# Designing a minibinder against NADPH-dependent 7-cyano-7-deazaguanine reductase

A protein surface that mixes nonpolar, polar and charged groups poses a chemical problem: a binder must cover the nonpolar patches while compensating every polar group it strips of water. Here the surface belonged to NADPH-dependent 7-cyano-7-deazaguanine reductase from the FCB group of bacteria, possibly a single domain of it. None of these binders was made or assayed; all structures and outcomes were computed.

Target sequence: MAADRTDILKTVDNPDRDRDYTISHSTEEFTFLYSLTKQPCFATIDIDYSPAETCIEMMSLKEYLRMYREEAYYFESVTNRLLDDLVSVSAPKEMTVTARFTVRGGISTVVKAKATSD

Starting 85-residue minibinder: GLSREEKEKEADELIEELRESFPGDEEYILEIELEGPLPNIIDYPKRLVKEYTGNKKLEKKFEKFREKVSGDEEFKVSFILKRKR

A model of the two together, with the target as the first chain:
Amino acid sequence: MAADRTDILKTVDNPDRDRDYTISHSTEEFTFLYSLTKQPCFATIDIDYSPAETCIEMMSLKEYLRMYREEAYYFESVTNRLLDDLVSVSAPKEMTVTARFTVRGGISTVVKAKATSD
Amino acid sequence: GLSREEKEKEADELIEELRESFPGDEEYILEIELEGPLPNIIDYPKRLVKEYTGNKKLEKKFEKFREKVSGDEEFKVSFILKRKR
């Protein structure tokens, strides 16, 4: 049976849901397998969002991110998957996931995936 | 060979063709920023053309452009794609 990856993610109630504000999480420890080479690839991930009813719970976010280390993605696909999963569990007013991938072949790559409220 | 300005212009034109060819009645915006030697930078959108559009003419245009550029100049390229959820 395949588990929904989002089952790991937990939320807490937003105590200030009547205010507009931004929460930013950053990690420099994100790793996954690059689809073309199947070799470890590393990135700094920034998650910036304006919470609505709930906020993402930090320890579950850490565990969620660690699940990627043995999964294969392209840069844009891992960035989009992060956005899609986080939006689905937290339903934020808006969210941006920024992935800054470790330089490879002399190239610096940044992918930003953005969603606004629905 | 091409001047830096000509390289930037041709790269911008190819990326605009990619944007026009990219499939999407999409609900999300994807922004991509690349910085580094132009030949290495151009490999990324070339892969996107191959994997997402199937536009062989455009793929060949990227390959021809890649053959014309040196690896010793630093460029920054940014583009926005709309994608299907």
């Amino acid at each position: 049976m395949a588990a929904d990856r989002t089952d790991i993610l937990k939320t807490v109630d937003n105590p200030d849901r009547d205010r507009d504000y931004t929460i930013s999480h950053s990690t420099e420890e994100f790793t996954f397998l690059y689809s073309l080479t199947k070799q470890p690839c590393f990135a700094t991930i920034d998650i910036d969002y304006s919470p609505a009813e709930t906020c993402i719970e930090m320890m579950s976010l850490k565990e969620y991110l660690r699940m990627y280390r043995e999964e294969a993605y392209y840069f844009e696909s891992v960035t989009n998957r992060l956005l899609d999963d986080l939006v689905s569990v937290s339903a934020p007013k808006e969210m941006t996931v920024t992935a800054r991938f470790t330089v490879r072949g002399g190239i610096s790559t940044v992918v930003k995936a953005k969603a606004t409220s629905d | 060979g091409l001047s830096r300005e000509e390289k930037e212009k041709e790269a911008d034109e190819l990326i605009e063709e990619l944007r026009e060819s990219f499939p999407g009645d999409e609900e999300y915006i994807l922004e991509i920023e690349l910085e580094g030697p132009l030949p290495n930078i151009i490999d990324y959108p070339k892969r996107l053309v191959k994997e997402y559009t199937g536009n062989k003419k455009l793929e060949k245009k990227f390959e021809k452009f890649r053959e014309k550029v040196s690896g010793d100049e630093e460029f920054k390229v940014s583009f926005i794609l709309k994608r299907k959820r």

Each trial mutated the best design so far, called the parent, and was compared with it.

## Trial 1: Leu48 to Ile

With Leu48 to Ile in the binder's second helix, predicted binding went down. Neither the starting design nor the variant docked reliably, so no contacts could explain the difference. The mutation was discarded.

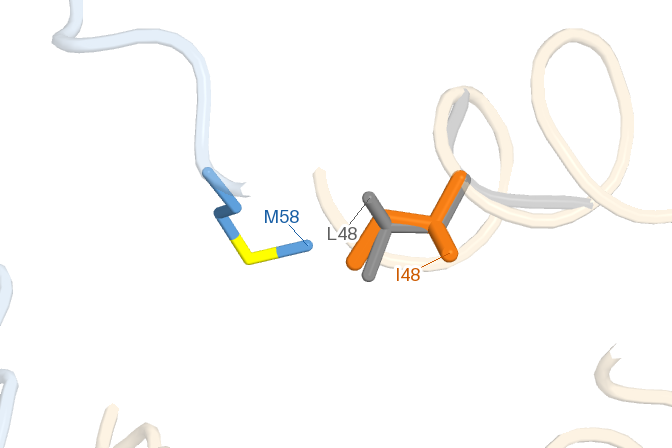
Leu48 to Ile near target Met58, with the old binder laid onto the new pose; in close-ups, old side chains are gray, new ones orange and target residues blue. Here and below, any dashes link polar atoms that lie close in one sampled model; the text counts only contacts that most of the models share.

## Trial 2: Tyr28 to Phe, Leu30 to Thr, Arg47 to Ile

Together, Tyr28 to Phe and Leu30 to Thr in the binder's first strand and Arg47 to Ile in its second helix were expected to lower affinity. The binding geometry remained uncertain, and no single mutation could be blamed. The starting design remained the parent.

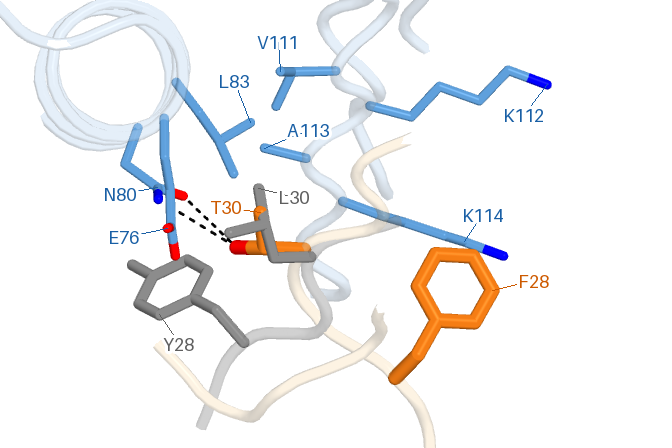
Leu30 to Thr and Tyr28 to Phe, with target Glu76, Asn80, Leu83 and Val111 through Lys114.

## Trial 3: Ile29 to Val, Leu34 to Ser, Tyr44 to His

For Ile29 to Val and Leu34 to Ser in the first strand, with Tyr44 to His in the second helix, the computed consequence was a loss in complex formation. All three shrank side chains, but without a dependable pose the cause was unclear. None was kept.

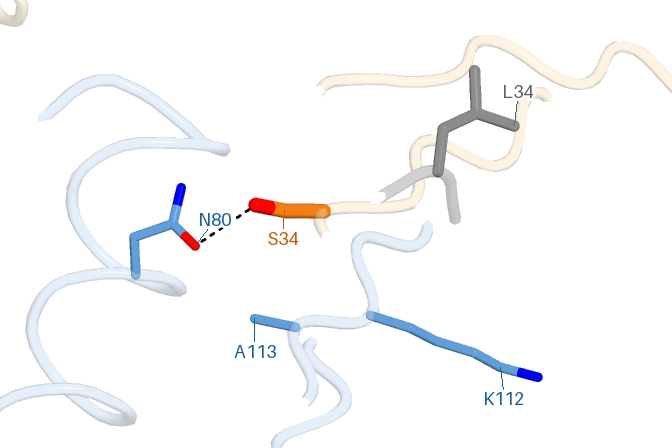
Leu34 to Ser with target Asn80, Lys112 and Ala113, the old binder laid onto the new pose.

## Trial 4: Glu74 to Lys

When Glu74 to Lys was introduced in the binder's second strand, the model showed far tighter binding. A defined complex emerged, yet Lys74 made no lasting contact with the target, so its contacts did not explain the gain. The charge reversal may have acted at a distance or through the binder's own fold. This variant became the parent.

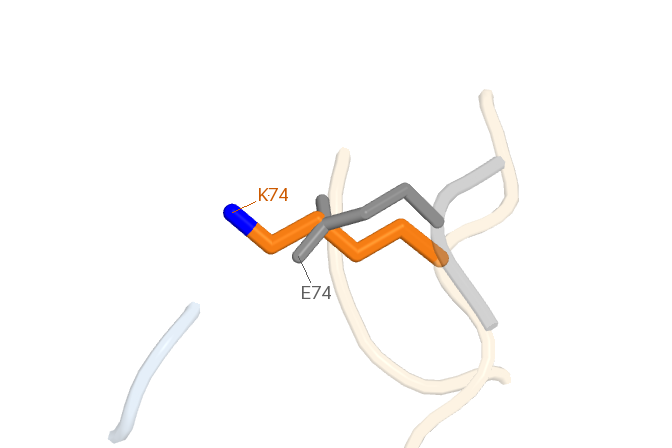
Glu74 to Lys, with no target residue near enough to be drawn.

## Trial 5: Leu34 to Ile

With Leu34 to Ile in the first strand, predicted affinity decreased sharply. Leu34 had rested against target Thr109, whereas isoleucine only grazed Ile107, Ser108 and Thr109. Binder Arg83 also lost its hydrogen bond to target Asn80 and its salt bridge with Asp84. New packing of binder Leu30 on target Ala113 and relief of a repulsion at binder Glu27 did not compensate. Branching nearer the backbone probably spoiled the fit, and leucine stayed.

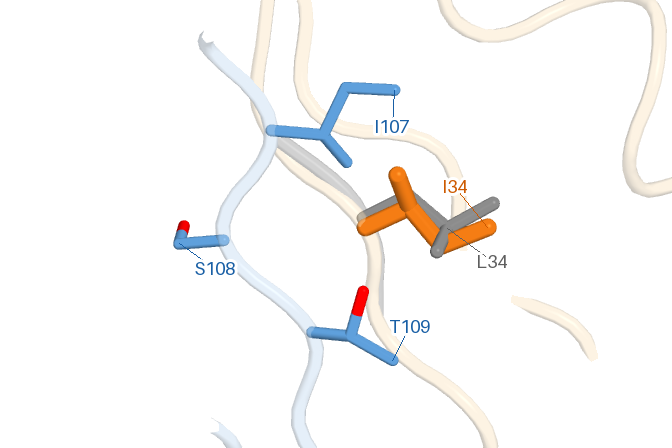
Leu34 to Ile beside target Ile107, Ser108 and Thr109.

## Trial 6: Glu27 to Lys

Glu27 to Lys, in a binder loop, was predicted to be affinity-enhancing. Glutamate had placed a negative charge near target Asp118. Lysine lay against that aspartate instead and preserved the backbone hydrogen bond to target Thr116. Replacing repulsion with complementary charge was the likely benefit, and the mutation was carried forward.

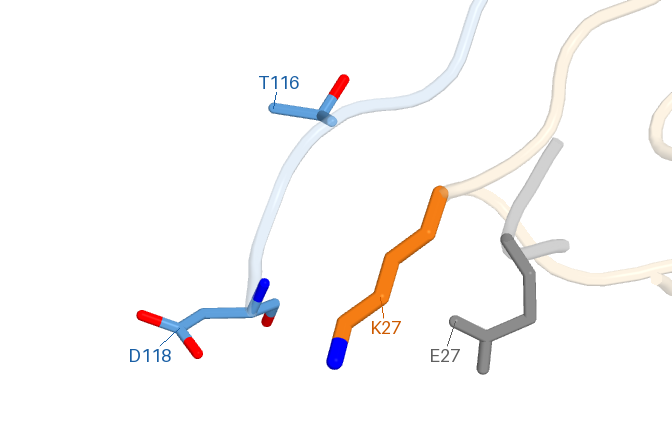
Glu27 to Lys beside target Thr116 and Asp118.

## Trial 7: Arg19 to Glu, Tyr28 to Phe, Ile29 to Thr

With Arg19 to Glu, Tyr28 to Phe and Ile29 to Thr, predicted binding went up. Position 19, in the first helix, made no steady target contact before or after. In the first strand, Phe28 still covered target Ala115, and Thr29 kept the backbone hydrogen bond to Lys114. Nearby, binder Lys27 gained packing on target Thr116, and binder Leu30 on Val111 and Ala113, suggesting a better seated strand. Credit could not be divided, and all three mutations entered the parent.

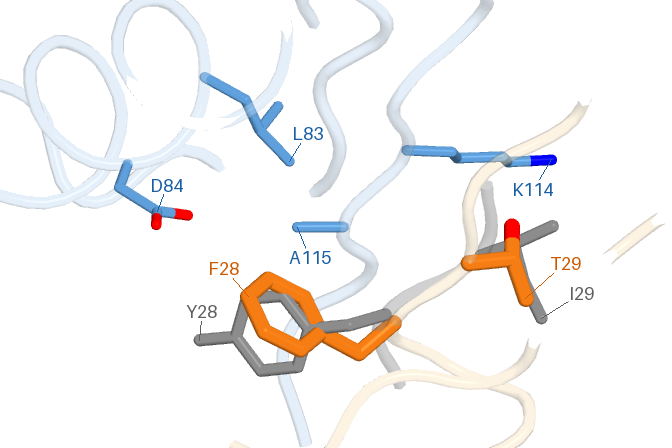
Tyr28 to Phe and Ile29 to Thr, with target Leu83, Asp84, Lys114 and Ala115.

## Trial 8: Asn40 to His, Tyr44 to Lys, Glu51 to Asp

Asn40 to His, Tyr44 to Lys and Glu51 to Asp, all in the second helix, were expected to lower affinity greatly. In the parent, Asn40 touched target Ile107 and Glu51 brushed Tyr74, while Tyr44 lay against Phe75 and hydrogen-bonded to Glu76, including its backbone. The variant had no reliable pose. Losing the tyrosine was a plausible but unisolated cause, and the set was discarded.

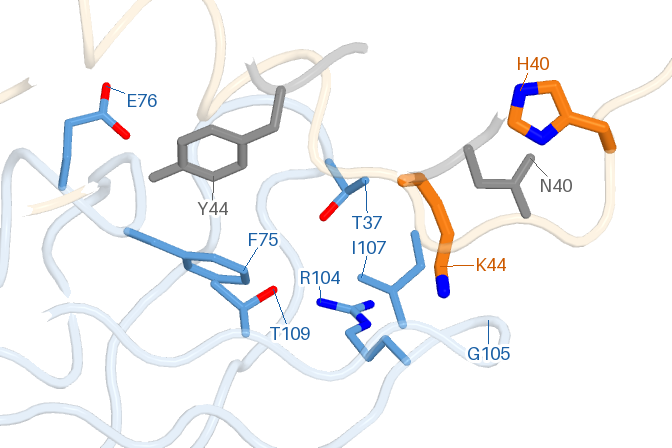
Tyr44 to Lys and Asn40 to His, laid onto the parent's pose, near target Phe75, Glu76, Ile107 and Thr109.

## Trial 9: Tyr52 to Phe

The modelled consequence of Tyr52 to Phe, also in the second helix, was a loss of affinity. Tyrosine had both packed against and hydrogen-bonded to target Glu76, which phenylalanine scarcely reached. Because the two differ only by a hydroxyl, that group appeared to secure the contact. Tyrosine was retained.

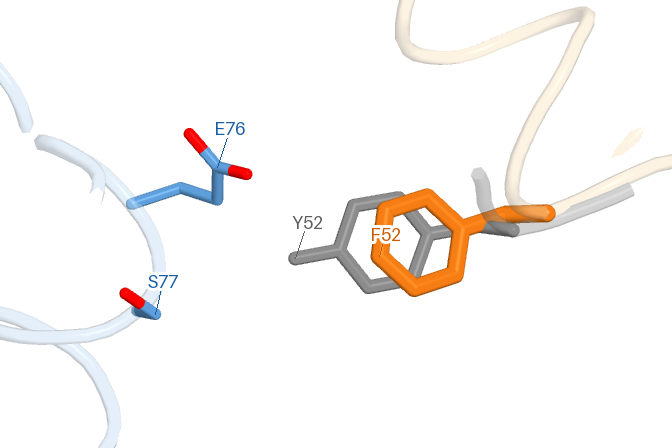
Tyr52 to Phe beside target Glu76 and Ser77.

## Trial 10: Ile41 to Thr, Leu48 to Asn, Arg83 to Thr

When Ile41 to Thr, Leu48 to Asn and Arg83 to Thr were introduced, the prediction was far looser binding. In the second helix, Ile41 had contacted target Ile107, and Leu48 had contacted Glu76. From the second strand, Arg83 had reached target Asn80 and Asp84. With polar residues replacing both aliphatic ones and the charge gone, no convincing complex formed. The individual costs were unknown, and the parent stood.

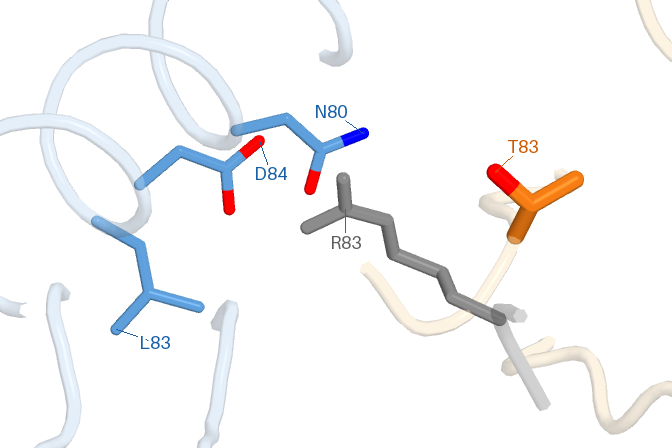
Arg83 to Thr, laid onto the parent's pose, with target Asn80, Leu83 and Asp84.

## Trial 11: Phe28 to Tyr, Glu33 to Asn, Arg83 to Asn

With Phe28 to Tyr, Glu33 to Asn and Arg83 to Asn, computed affinity decreased. The first-strand mutations preserved packing on target Ala115 and the backbone hydrogen bond to Val110, respectively. Asn83 still hydrogen-bonded to target Asn80 but lost the packing there and the salt bridge with Asp84. That loss may have contributed, although other contacts shifted too, with binder Glu51 approaching the like-charged target Glu76. All three were dropped.

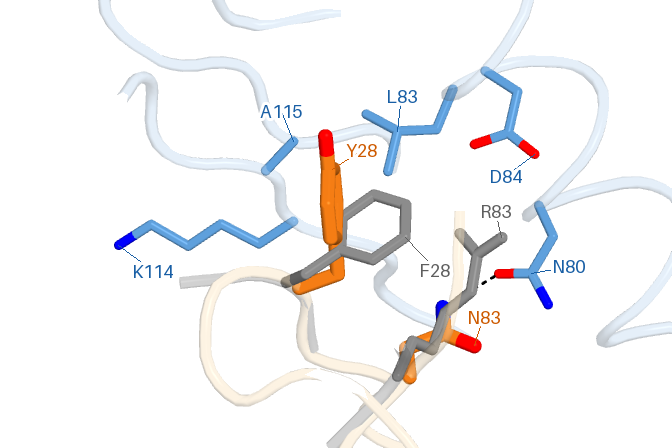
Phe28 to Tyr and Arg83 to Asn, with target Asn80, Leu83, Asp84, Lys114 and Ala115.

## Trial 12: Leu34 to Tyr, Ile41 to Phe, Arg47 to Glu

The combination of Leu34 to Tyr, Ile41 to Phe and Arg47 to Glu was predicted to be strongly affinity-reducing. Bulky rings replaced the side chains that had met target Thr109 and Ile107. Arg47, which had lain against target Tyr74 and formed a salt bridge with Glu76, became an acid. Crowding, repulsion or both could explain why the variant no longer docked reliably. It was set aside.

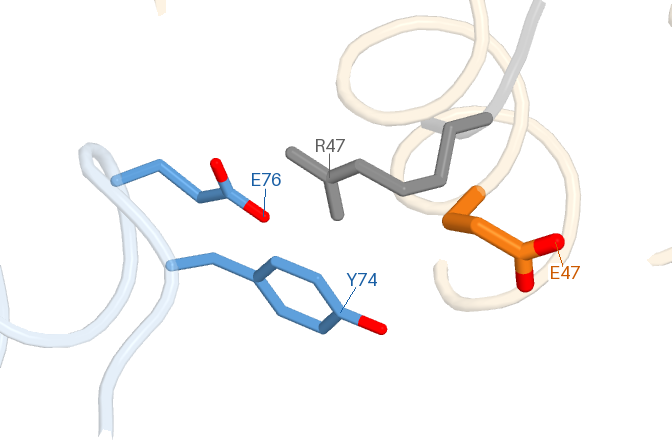
Arg47 to Glu, laid onto the parent's pose, beside target Tyr74 and Glu76.

## Trial 13: Lys27 to Tyr

With Lys27 to Tyr in the binder loop, predicted binding went down. Tyrosine kept the backbone hydrogen bond to target Thr116 and spread over Thr116, Ser117 and Asp118, but gave up the salt bridge that lysine by then made with Asp118. Lysine had now outperformed both an acid and an aromatic residue, suggesting that charge mattered more than coverage. It was kept.

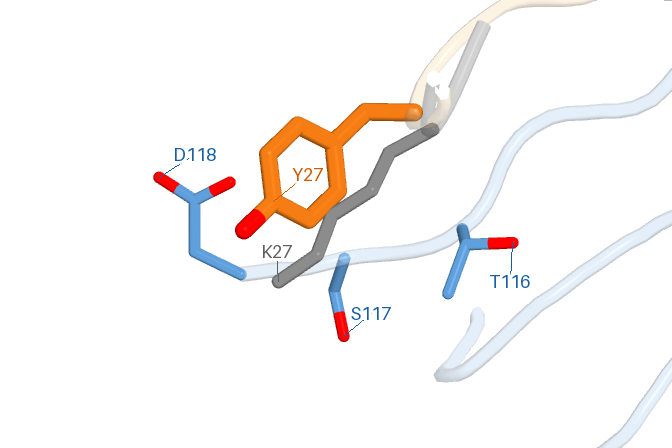
Lys27 to Tyr beside target Thr116, Ser117 and Asp118.

## Trial 14: Leu30 to Glu

Leu30 to Glu in the first strand was expected to lower affinity. Leucine had covered target Val111 and Ala113. Glutamate kept Val111, lost Ala113, touched Glu76 and gained a hydrogen bond to Asn80. That bond probably could not repay placing a carboxylate between a nonpolar patch and another acid. Leucine remained.

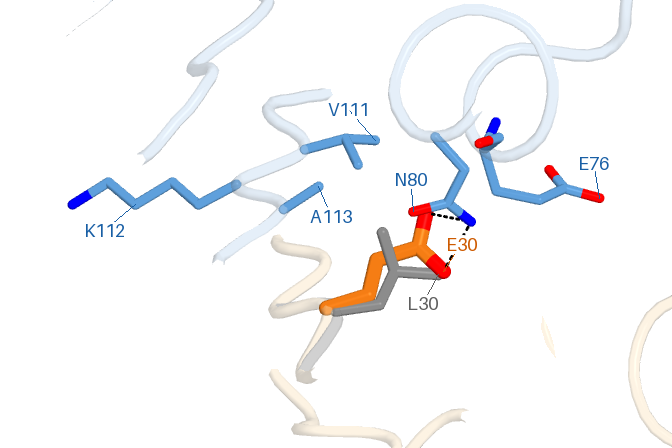
Leu30 to Glu among target Glu76, Asn80, Val111, Lys112 and Ala113.

## Trial 15: Thr29 to Glu

For Thr29 to Glu, in the same strand, the computed consequence was weaker complex formation. The backbone hydrogen bond to target Lys114 persisted, but no salt bridge to it appeared. Binder Lys27 lost its packing on target Thr116, and binder Glu51 came near target Glu76. Glutamate favors strands less than threonine does, which may have unsettled the pairing. The mutation was rejected.

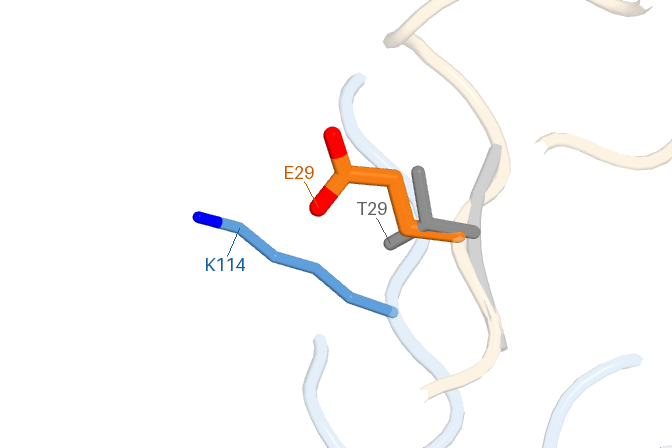
Thr29 to Glu beside target Lys114.

## Trial 16: Glu35 to Asp

When Glu35 to Asp was introduced in the first strand, modelled binding became far looser. The backbone hydrogen bond to target Ser108 survived, and binder Pro37 and Asn40 gained contacts with target Gly106 and Gly105, respectively. However, binder Lys27 lost its packing on Thr116, Leu30 its packing on Val111, and Arg83 its hydrogen bond to Asn80. Aspartate, a poor strand former, may have shifted the whole interface. Glutamate stayed.

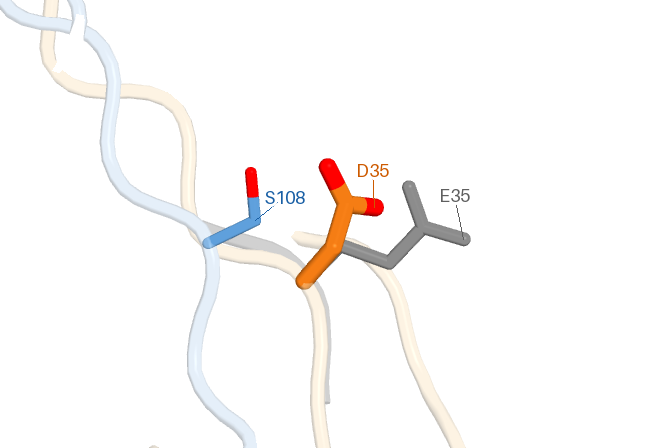
Glu35 to Asp beside target Ser108.

## Trial 17: Arg83 to Lys

With Arg83 to Lys in the binder's second strand, predicted affinity decreased. Lysine kept the hydrogen bond to target Asn80 but lost the packing there and the salt bridge with Asp84, while binder Glu51 again neared target Glu76. Positive charge alone seemed insufficient; arginine's longer reach and broad guanidinium group probably let it engage both partners. Arginine was retained.

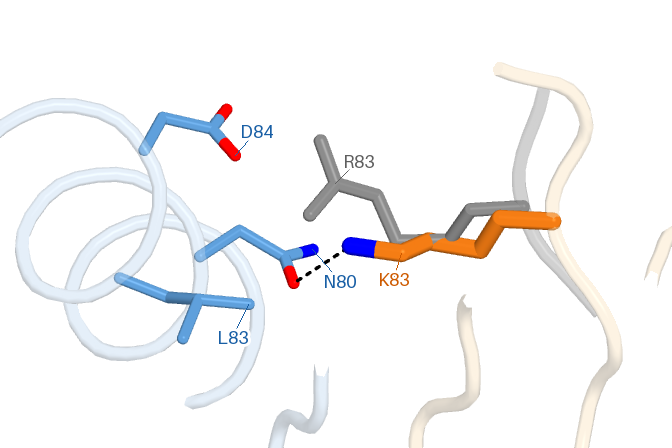
Arg83 to Lys with target Asn80, Leu83 and Asp84.

## Trial 18: Tyr44 to Arg

Tyr44 to Arg in the second helix was predicted to be strongly affinity-reducing. Tyrosine had set its ring against target Phe75 while hydrogen-bonding to Glu76. Arginine might in principle have paired with that acid, yet no dependable pose remained, as with the lysine-containing variant of trial 8. The site appeared to need the ring and hydroxyl more than a positive charge, and the parent stood.

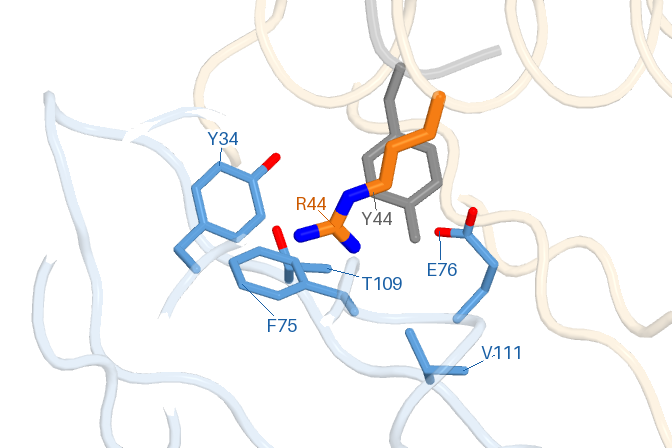
Tyr44 to Arg, laid onto the parent's pose, among target Tyr34, Phe75, Glu76, Thr109 and Val111.

## The resulting design

The best design came from trial 7 and carried Arg19 to Glu, Glu27 to Lys, Tyr28 to Phe, Ile29 to Thr and Glu74 to Lys. It was predicted to bind far better than the starting design, with a confidently modelled interface.

Final sequence: GLSREEKEKEADELIEELEESFPGDEKFTLEIELEGPLPNIIDYPKRLVKEYTGNKKLEKKFEKFREKVSGDEKFKVSFILKRKR

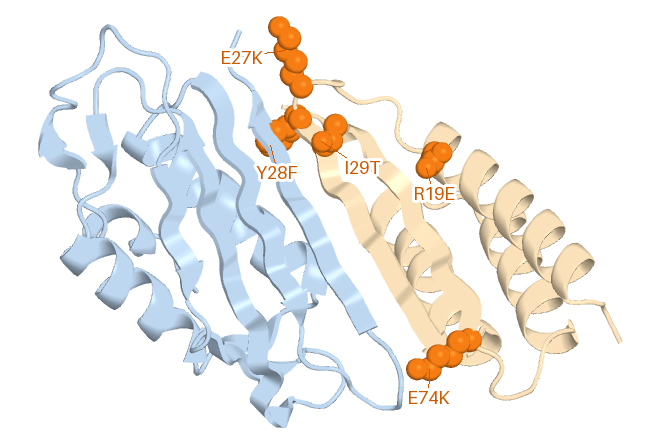
The final complex, with the target pale blue, the binder pale orange and the side chains that differ from the start as orange spheres.

## What this target wants from a binder

The predictions favored pairing with the target's strand, through backbone hydrogen bonds from binder positions 27, 29, 31, 33 and 35 to target Thr116, Lys114, Lys112, Val110 and Ser108. Between these, nonpolar side chains did the packing: binder Phe28 on Ala115, Leu30 on Val111 and Ala113, Ile32 on Val111, and Leu34 on Thr109.

From the binder's second helix, Asn40 and Ile41 met target Ile107, Tyr44 met Phe75, and Tyr44, Arg47, Leu48 and Tyr52 surrounded Glu76. The models preferred tyrosine at both 44 and 52. They also favored specific cations for the target's aspartates: lysine at 27 for Asp118, and arginine at 83 for Asp84. Lysine at binder position 74 gave a large predicted gain without steady contact.

The predictions disfavored acids at binder positions 27, 29 and 30, and a cation in place of Tyr44. Even conservative exchanges, namely Leu34 to Ile, Glu35 to Asp, Tyr52 to Phe and Arg83 to Lys, lowered computed affinity, suggesting that side-chain shape and reach mattered alongside chemical class.